Researcher: The target is a ribbon-helix-helix domain-containing protein from Alphaproteobacteria.

Target sequence: MSDLVKRSFTLSGHRTSVALEPEFWTVLERMAADVPLASLVARLDASRPANRPLASALRVAALQFVKHDRDRQGNLAPQA

Starting binder: MESLEEQLERLLKRLIKRAAKEDPPIKAILKIIIKALKKAKSSSSSSSSESEFDIAKEAFKASGLEDEFEILVLLIEILIGDD

Predicted structure:
């Protein structure tokens, strides 16, 4: 039973493995857009609260991105 | 291909199933969270929804699932479409 997908990154000179559900990887790749996924992960790792594990920080960031993106696209009223 | 919303809905269902399988009280708590969030969307009525939500939050925290609670709440908010 593993619906988790593990990916490895070099973060701050140290190799780190992160296991996330595939849907989270899909969102993180969209967040990265033109930037390598590893670069996005490194930025989120550097900015995460000290008391939050990296995997949890990535999951939260992914969902916050989805929520923010829906708000921005759906209610961009000030532009007009 | 599946839309992102469909993918996240499947994810939520899998997380609920996993939690219910590992800890049956978690399933009941998830139902309370879903009900409370839907009720908040349909009305601005107070306190009893907040009370149930706080109970659910403390239960997840006591089970060592505080991060999972936040993730589930965010998923539910996205899927309910909190206008």
């Amino acid at each position: 039973m593993s619906d988790l997908v593990k990916r490895s990154f070099t973060l701050s000179g140290h190799r780190t493995s992160v296991a996330l559900e595939p849907e989270f990887w899909t969102v993180l790749e969209r967040m990265a857009a033109d930037v390598p996924l590893a670069s996005l992960v490194a930025r989120l790792d550097a900015s995460r609260p000290a008391n939050r594990p990296l995997a949890s920080a990535l999951r939260v960031a992914a969902l916050q991105f989805v929520k923010h993106d829906r708000d921005r696209q759906g209610n961009l009223a000030p532009q007009a | 291909m599946e839309s992102l919303e469909e993918q996240l809905e499947r994810l939520l269902k899998r997380l609920i199933k996993r939690a219910a399988k590992e800890d049956p009280p978690i399933k009941a708590i998830l139902k309370i969270i879903i009900k409370a969030l839907k009720k908040a969307k349909s009305s601005s009525s107070s306190s009893s929804s907040e009370s149930e939500f706080d109970i659910a939050k403390e239960a997840f925290k006591a089970s060592g699932l505080e991060d999972e609670f936040e993730i589930l709440v965010l998923l539910i908010e996205i899927l309910i479409g909190d206008d």

Modeller: All structures and binding effects here are computed estimates, untested by experiment.

Researcher: What does E5I+I71T+D82A do to the binder?

Modeller: It is predicted to diminish binding sharply, leaving no reliable placement. Glu5 gives up a salt bridge to target Arg70, while Asp82 had no stable contact. Ile71, in helix 4, lies against target Arg59 and Leu63, which smaller, polar threonine probably covers less well. The starting design remains the template.

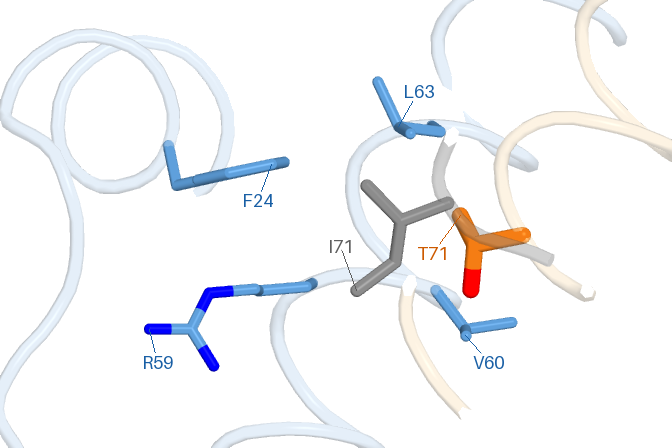
Close-up of I71T near target Arg59 and Leu63, with the old side chain gray, the new one orange and target residues blue. In every panel, a dashed line is a polar contact in that particular model; the text counts only contacts that most of the models share.

Researcher: And E5Q+L8R+L74Y?

Modeller: The calculation is essentially indifferent, so the template stays. The binder sits differently, with Tyr74 against target Lys67, whereas Leu74 met target Leu63. Neither Gln5 nor Arg8 holds a contact, suggesting that Glu5's salt bridge is dispensable.

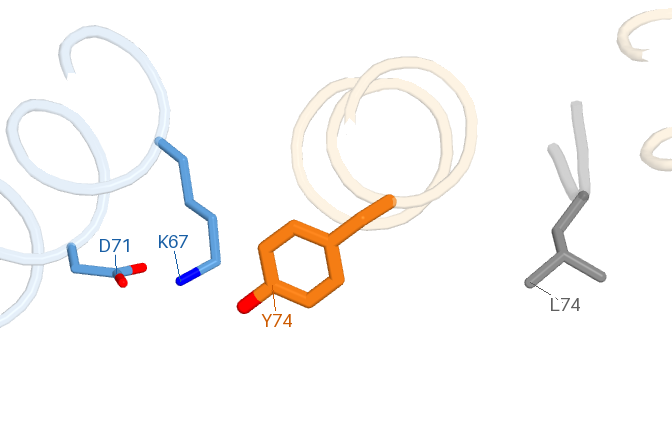
Close-up of L74Y with target Lys67 and Asp71.

Researcher: How does L4T+L11R+R14H+E77Y fare?

Modeller: It is strongly disfavored by the calculation, with no dependable docking. In helix 1, Leu4 covers target Val27, and Leu11 rests on target Glu21, Glu23 and Phe24. Arg14 pairs with target Asp3 and Glu23, and Glu77 with target Lys67. Both nonpolar contact and charge pairing are disturbed, so either could be responsible.

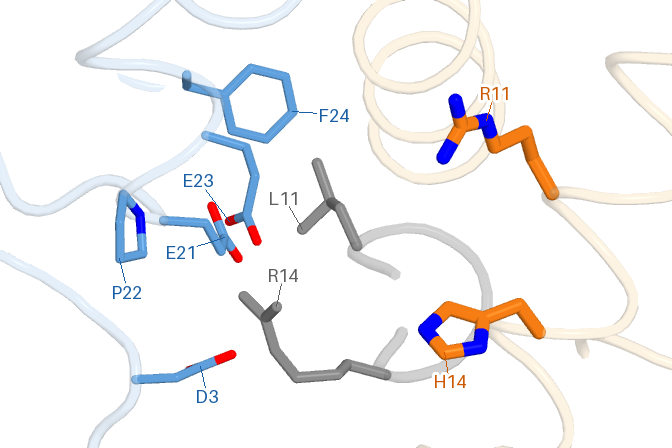
Close-up of L11R+R14H with target Asp3, Glu21, Glu23 and Phe24.

Researcher: What about S43T+D67A+I71T?

Modeller: This is predicted to diminish binding greatly, and the complex becomes uncertain. Ser43 has no stable contact, and Asp67 leans on target Ser56. I71T appears in a second large loss, hinting that the nonpolar surface around target Leu63 needs the fuller isoleucine.

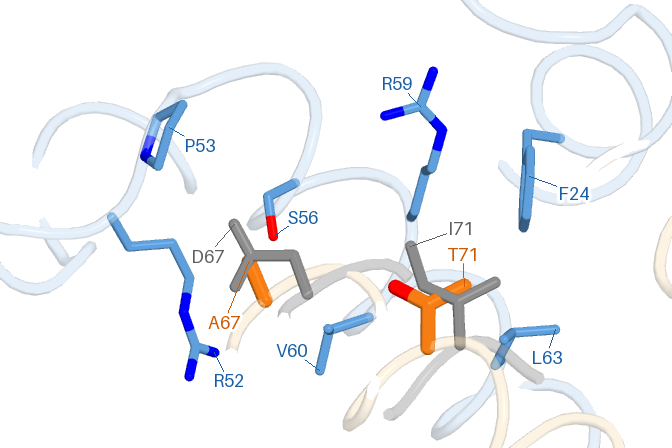
Close-up of I71T+D67A with target Ser56, Arg59 and Leu63.

Researcher: What happens with E5D+L11D+L74I?

Modeller: The calculation heavily disfavors it and cannot place the binder reliably. Asp11 would bring negative charge beside target Glu21 and Glu23, a plausible source of repulsion. The other replacements shorten Glu5 and reshape the side chain meeting target Leu63.

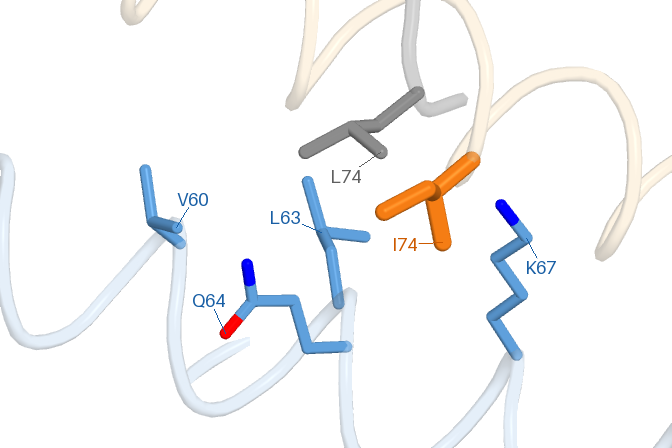
Close-up of L74I with target Val60, Leu63 and Lys67.

Researcher: And L8R+L11I+D67L+E77W?

Modeller: These are predicted to diminish binding severely, with no trustworthy arrangement. Leu8 only grazes the target, and L8R was tolerated in round 2. Likelier causes include isoleucine's different branching beside target Phe24 and the loss of Glu77's pairing with target Lys67, though D67L could contribute.

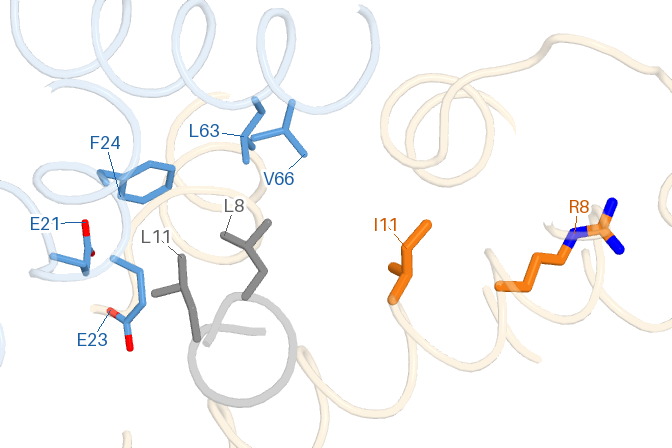
Close-up of L11I+L8R with target Glu23, Phe24, Leu63 and Val66.

Researcher: What comes of E5W+R10E+L11Y?

Modeller: The set is strongly disfavored by the calculation, and its docking is unresolved. Arg10's salt bridge to target Glu23 would become a meeting of like charges, tyrosine may crowd Leu11's site, and tryptophan cannot form Glu5's salt bridge.

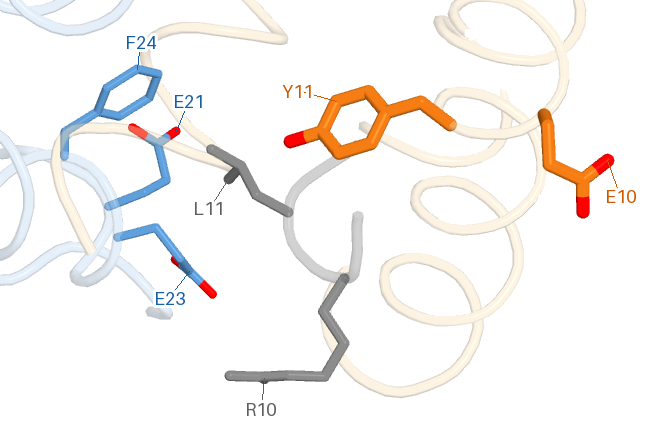
Close-up of L11Y+R10E with target Glu21, Glu23 and Phe24.

Researcher: How about L4K+Q7I+L8E?

Modeller: It is predicted to diminish binding steeply, leaving the placement in doubt. Gln7 only brushes target Glu23 and Thr26. The leucines lie on or near target Val27, Leu63 and Val66, nonpolar neighbors that probably suit charged side chains poorly.

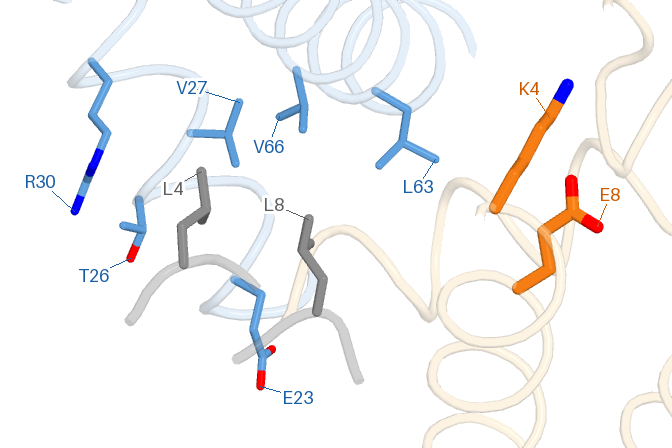
Close-up of L4K+L8E with target Val27, Leu63 and Val66.

Researcher: What does L15W+E70N do?

Modeller: It is disfavored by the calculation, plainly but less severely, again without a reliable complex. Glu70 pairs with target Arg52 and lies against target Val60, while asparagine is shorter and neutral. Tryptophan also adds bulk where Leu15 skims target Glu21.

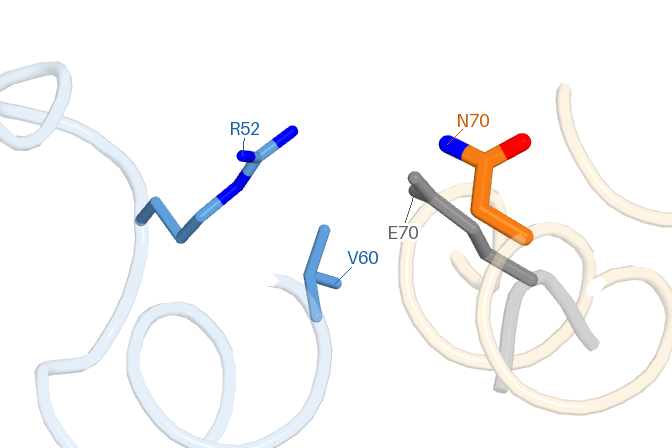
Close-up of E70N with target Arg52 and Val60.

Researcher: And E22T+D67F?

Modeller: This pair is predicted to boost binding and becomes the template. Asp67 met only target Ser56, but Phe67 also reaches target Arg52 and Pro53. A flat ring suits proline and the aliphatic stretch of arginine. Binder position 22 makes no stable contact either way, so D67F is the likelier cause, though it is not isolated.

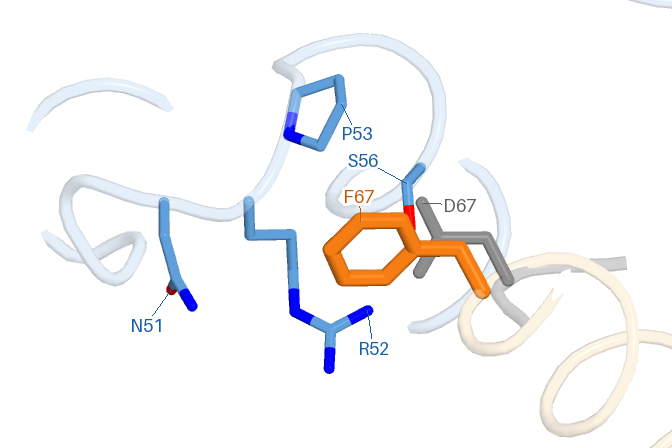
Close-up of D67F with target Arg52, Pro53 and Ser56.

Researcher: What about Q7H+L11I+F67Y on that template?

Modeller: The calculation strongly disfavors it, and no dependable docking emerges. Gln7 is peripheral, but tyrosine adds a hydroxyl to the ring beside target Pro53, and L11I again reshapes the contact with target Phe24. Even conservative replacements may fit these sites poorly.

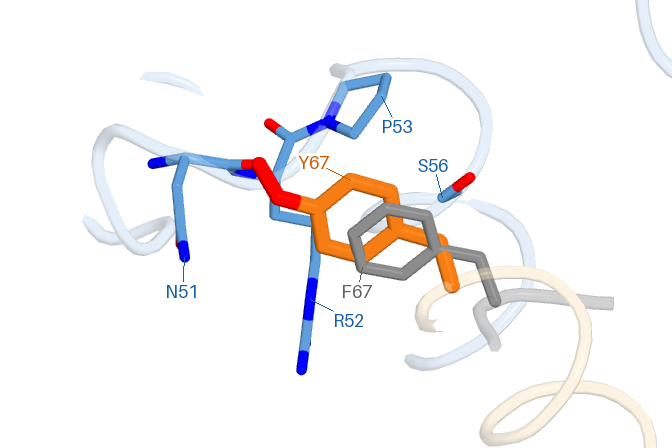
Close-up of F67Y with target Arg52, Pro53 and Ser56.

Researcher: How does R14Y+E77N turn out?

Modeller: It is predicted to diminish binding greatly, with the complex left uncertain. Neutral side chains cannot reproduce Arg14's salt bridges to target Asp3 and Glu23, or Glu77's to target Lys67. At least one of these positions seems important.

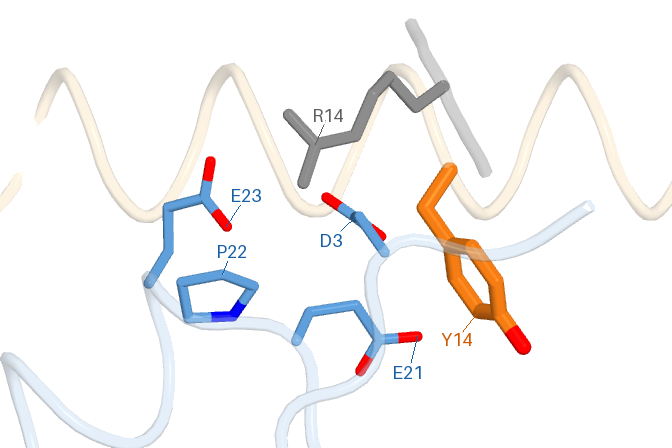
Close-up of R14Y with target Asp3 and Glu23.

Researcher: And R10G+K13D+E52K+D82A?

Modeller: This is favored by the calculation and becomes the template. In the preceding template, Arg10 no longer holds a stable contact, nor do Lys13 and Glu52, and their replacements make none. Ala82 gives up a salt bridge that Asp82 had formed with target Arg70, while Leu15 settles against target Glu21. These contacts do not clearly explain the gain.

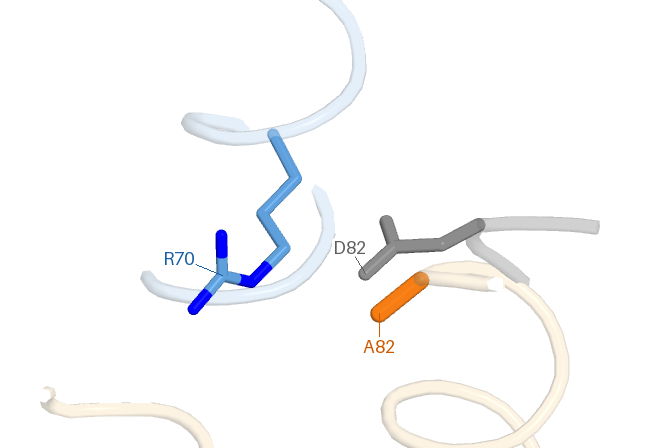
Close-up of D82A with target Arg70.

Researcher: What follows from E5Y+R18Q?

Modeller: The pair is predicted to diminish binding sharply, with no reliable placement. Glu5 has no stable contact in this template, whereas Arg18 pairs with target Glu21. That attraction may matter despite the like charge of target Arg59 nearby.

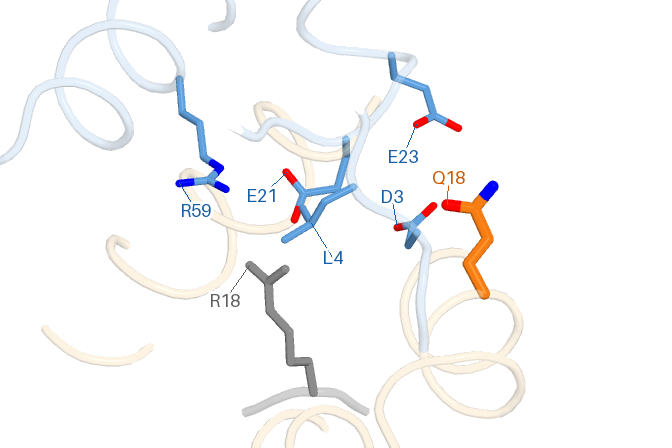
Close-up of R18Q with target Glu21 and Arg59.

Researcher: What about E5I+L15S+F67D?

Modeller: It is heavily disfavored by the calculation, and the docking is unresolved. Serine offers less surface than Leu15 to target Glu21, and aspartate removes the ring lying across target Arg52, Pro53 and Ser56. Both plausibly contribute.

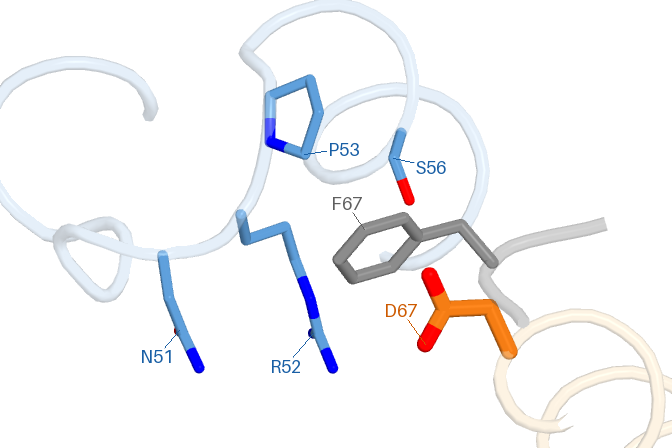
Close-up of F67D with target Arg52, Pro53 and Ser56.

Researcher: And E2P+I26L+E50K?

Modeller: These are predicted to boost binding and are carried into the template. They sit in the binder's opening loop, helix 2 and helix 3, without stable target contacts before or after. Effects on fold or overall charge are possible, but the contacts offer no explanation.

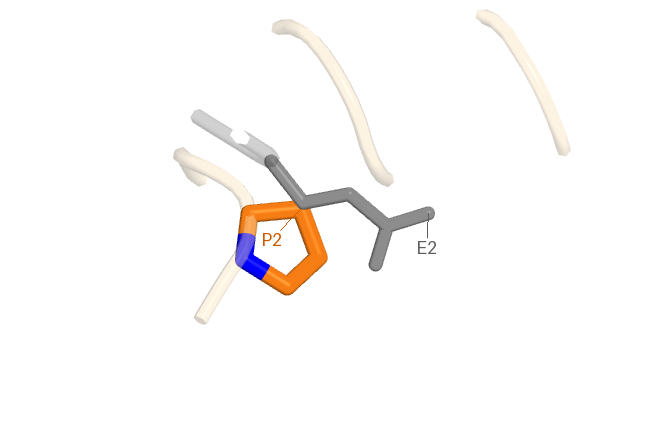
Close-up of E2P, with no target residue near enough to draw.

Researcher: What does L15K+K35A do?

Modeller: The calculation strongly disfavors it. Lys15 forms a salt bridge with target Glu21, but Arg18 loses its own and moves away from target Arg59, suggesting competition for one partner. Leu4 gains contact with target Arg30, and Leu8 with target Leu63 and Val66, apparently without compensating. Binder position 35 has no stable contact either way.

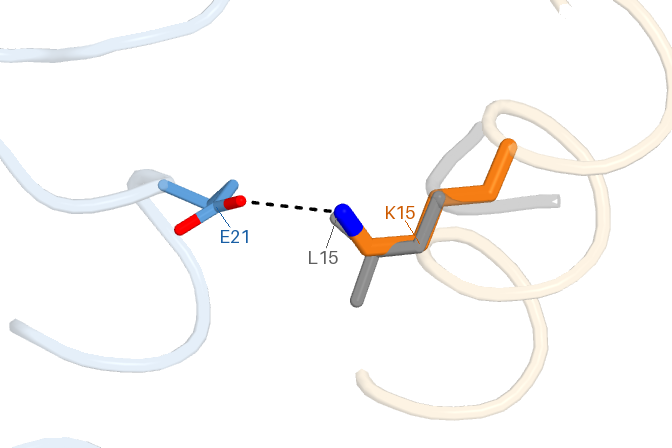
Close-up of L15K with target Glu21.

Researcher: Which design is best overall?

Modeller: The round 16 template, which combines the replacements from rounds 10, 13 and 16. It has a confidently modelled interface and is predicted to bind far better than the start.

Its sequence: MPSLEEQLEGLLDRLIKRAAKTDPPLKAILKIIIKALKKAKSSSSSSSSKSKFDIAKEAFKASGLEFEFEILVLLIEILIGAD

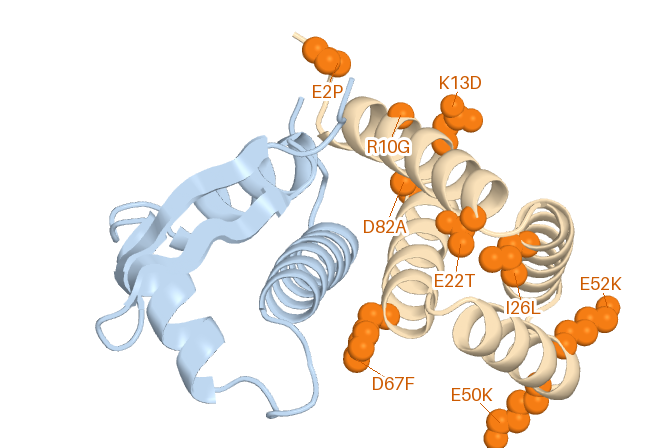
The whole complex, with the target pale blue, the binder pale orange and side chains differing from the start as orange spheres.

Researcher: What does this target want from a binder?

Modeller: The predictions favor nonpolar contacts flanked by complementary charges. On binder helix 4, Ile71, Leu74, Leu75 and Ile78 cover the surface around target Leu63, and aromatic Phe67 lies against target Arg52, Pro53 and Ser56. Acidic Glu70 and Glu77 pair with target Arg52 and Lys67. On helix 1, Leu11 meets target Phe24, Leu15 meets target Glu21, and Arg14 and Arg18 engage target Asp3, Glu21 and Glu23.

Because replacements always come in groups, individual roles remain inferences. Still, the predictions favor keeping leucine at binder position 11, and avoiding small polar side chains at 67 and 71, loss of those flanking charges, or a lysine at 15 that competes with Arg18.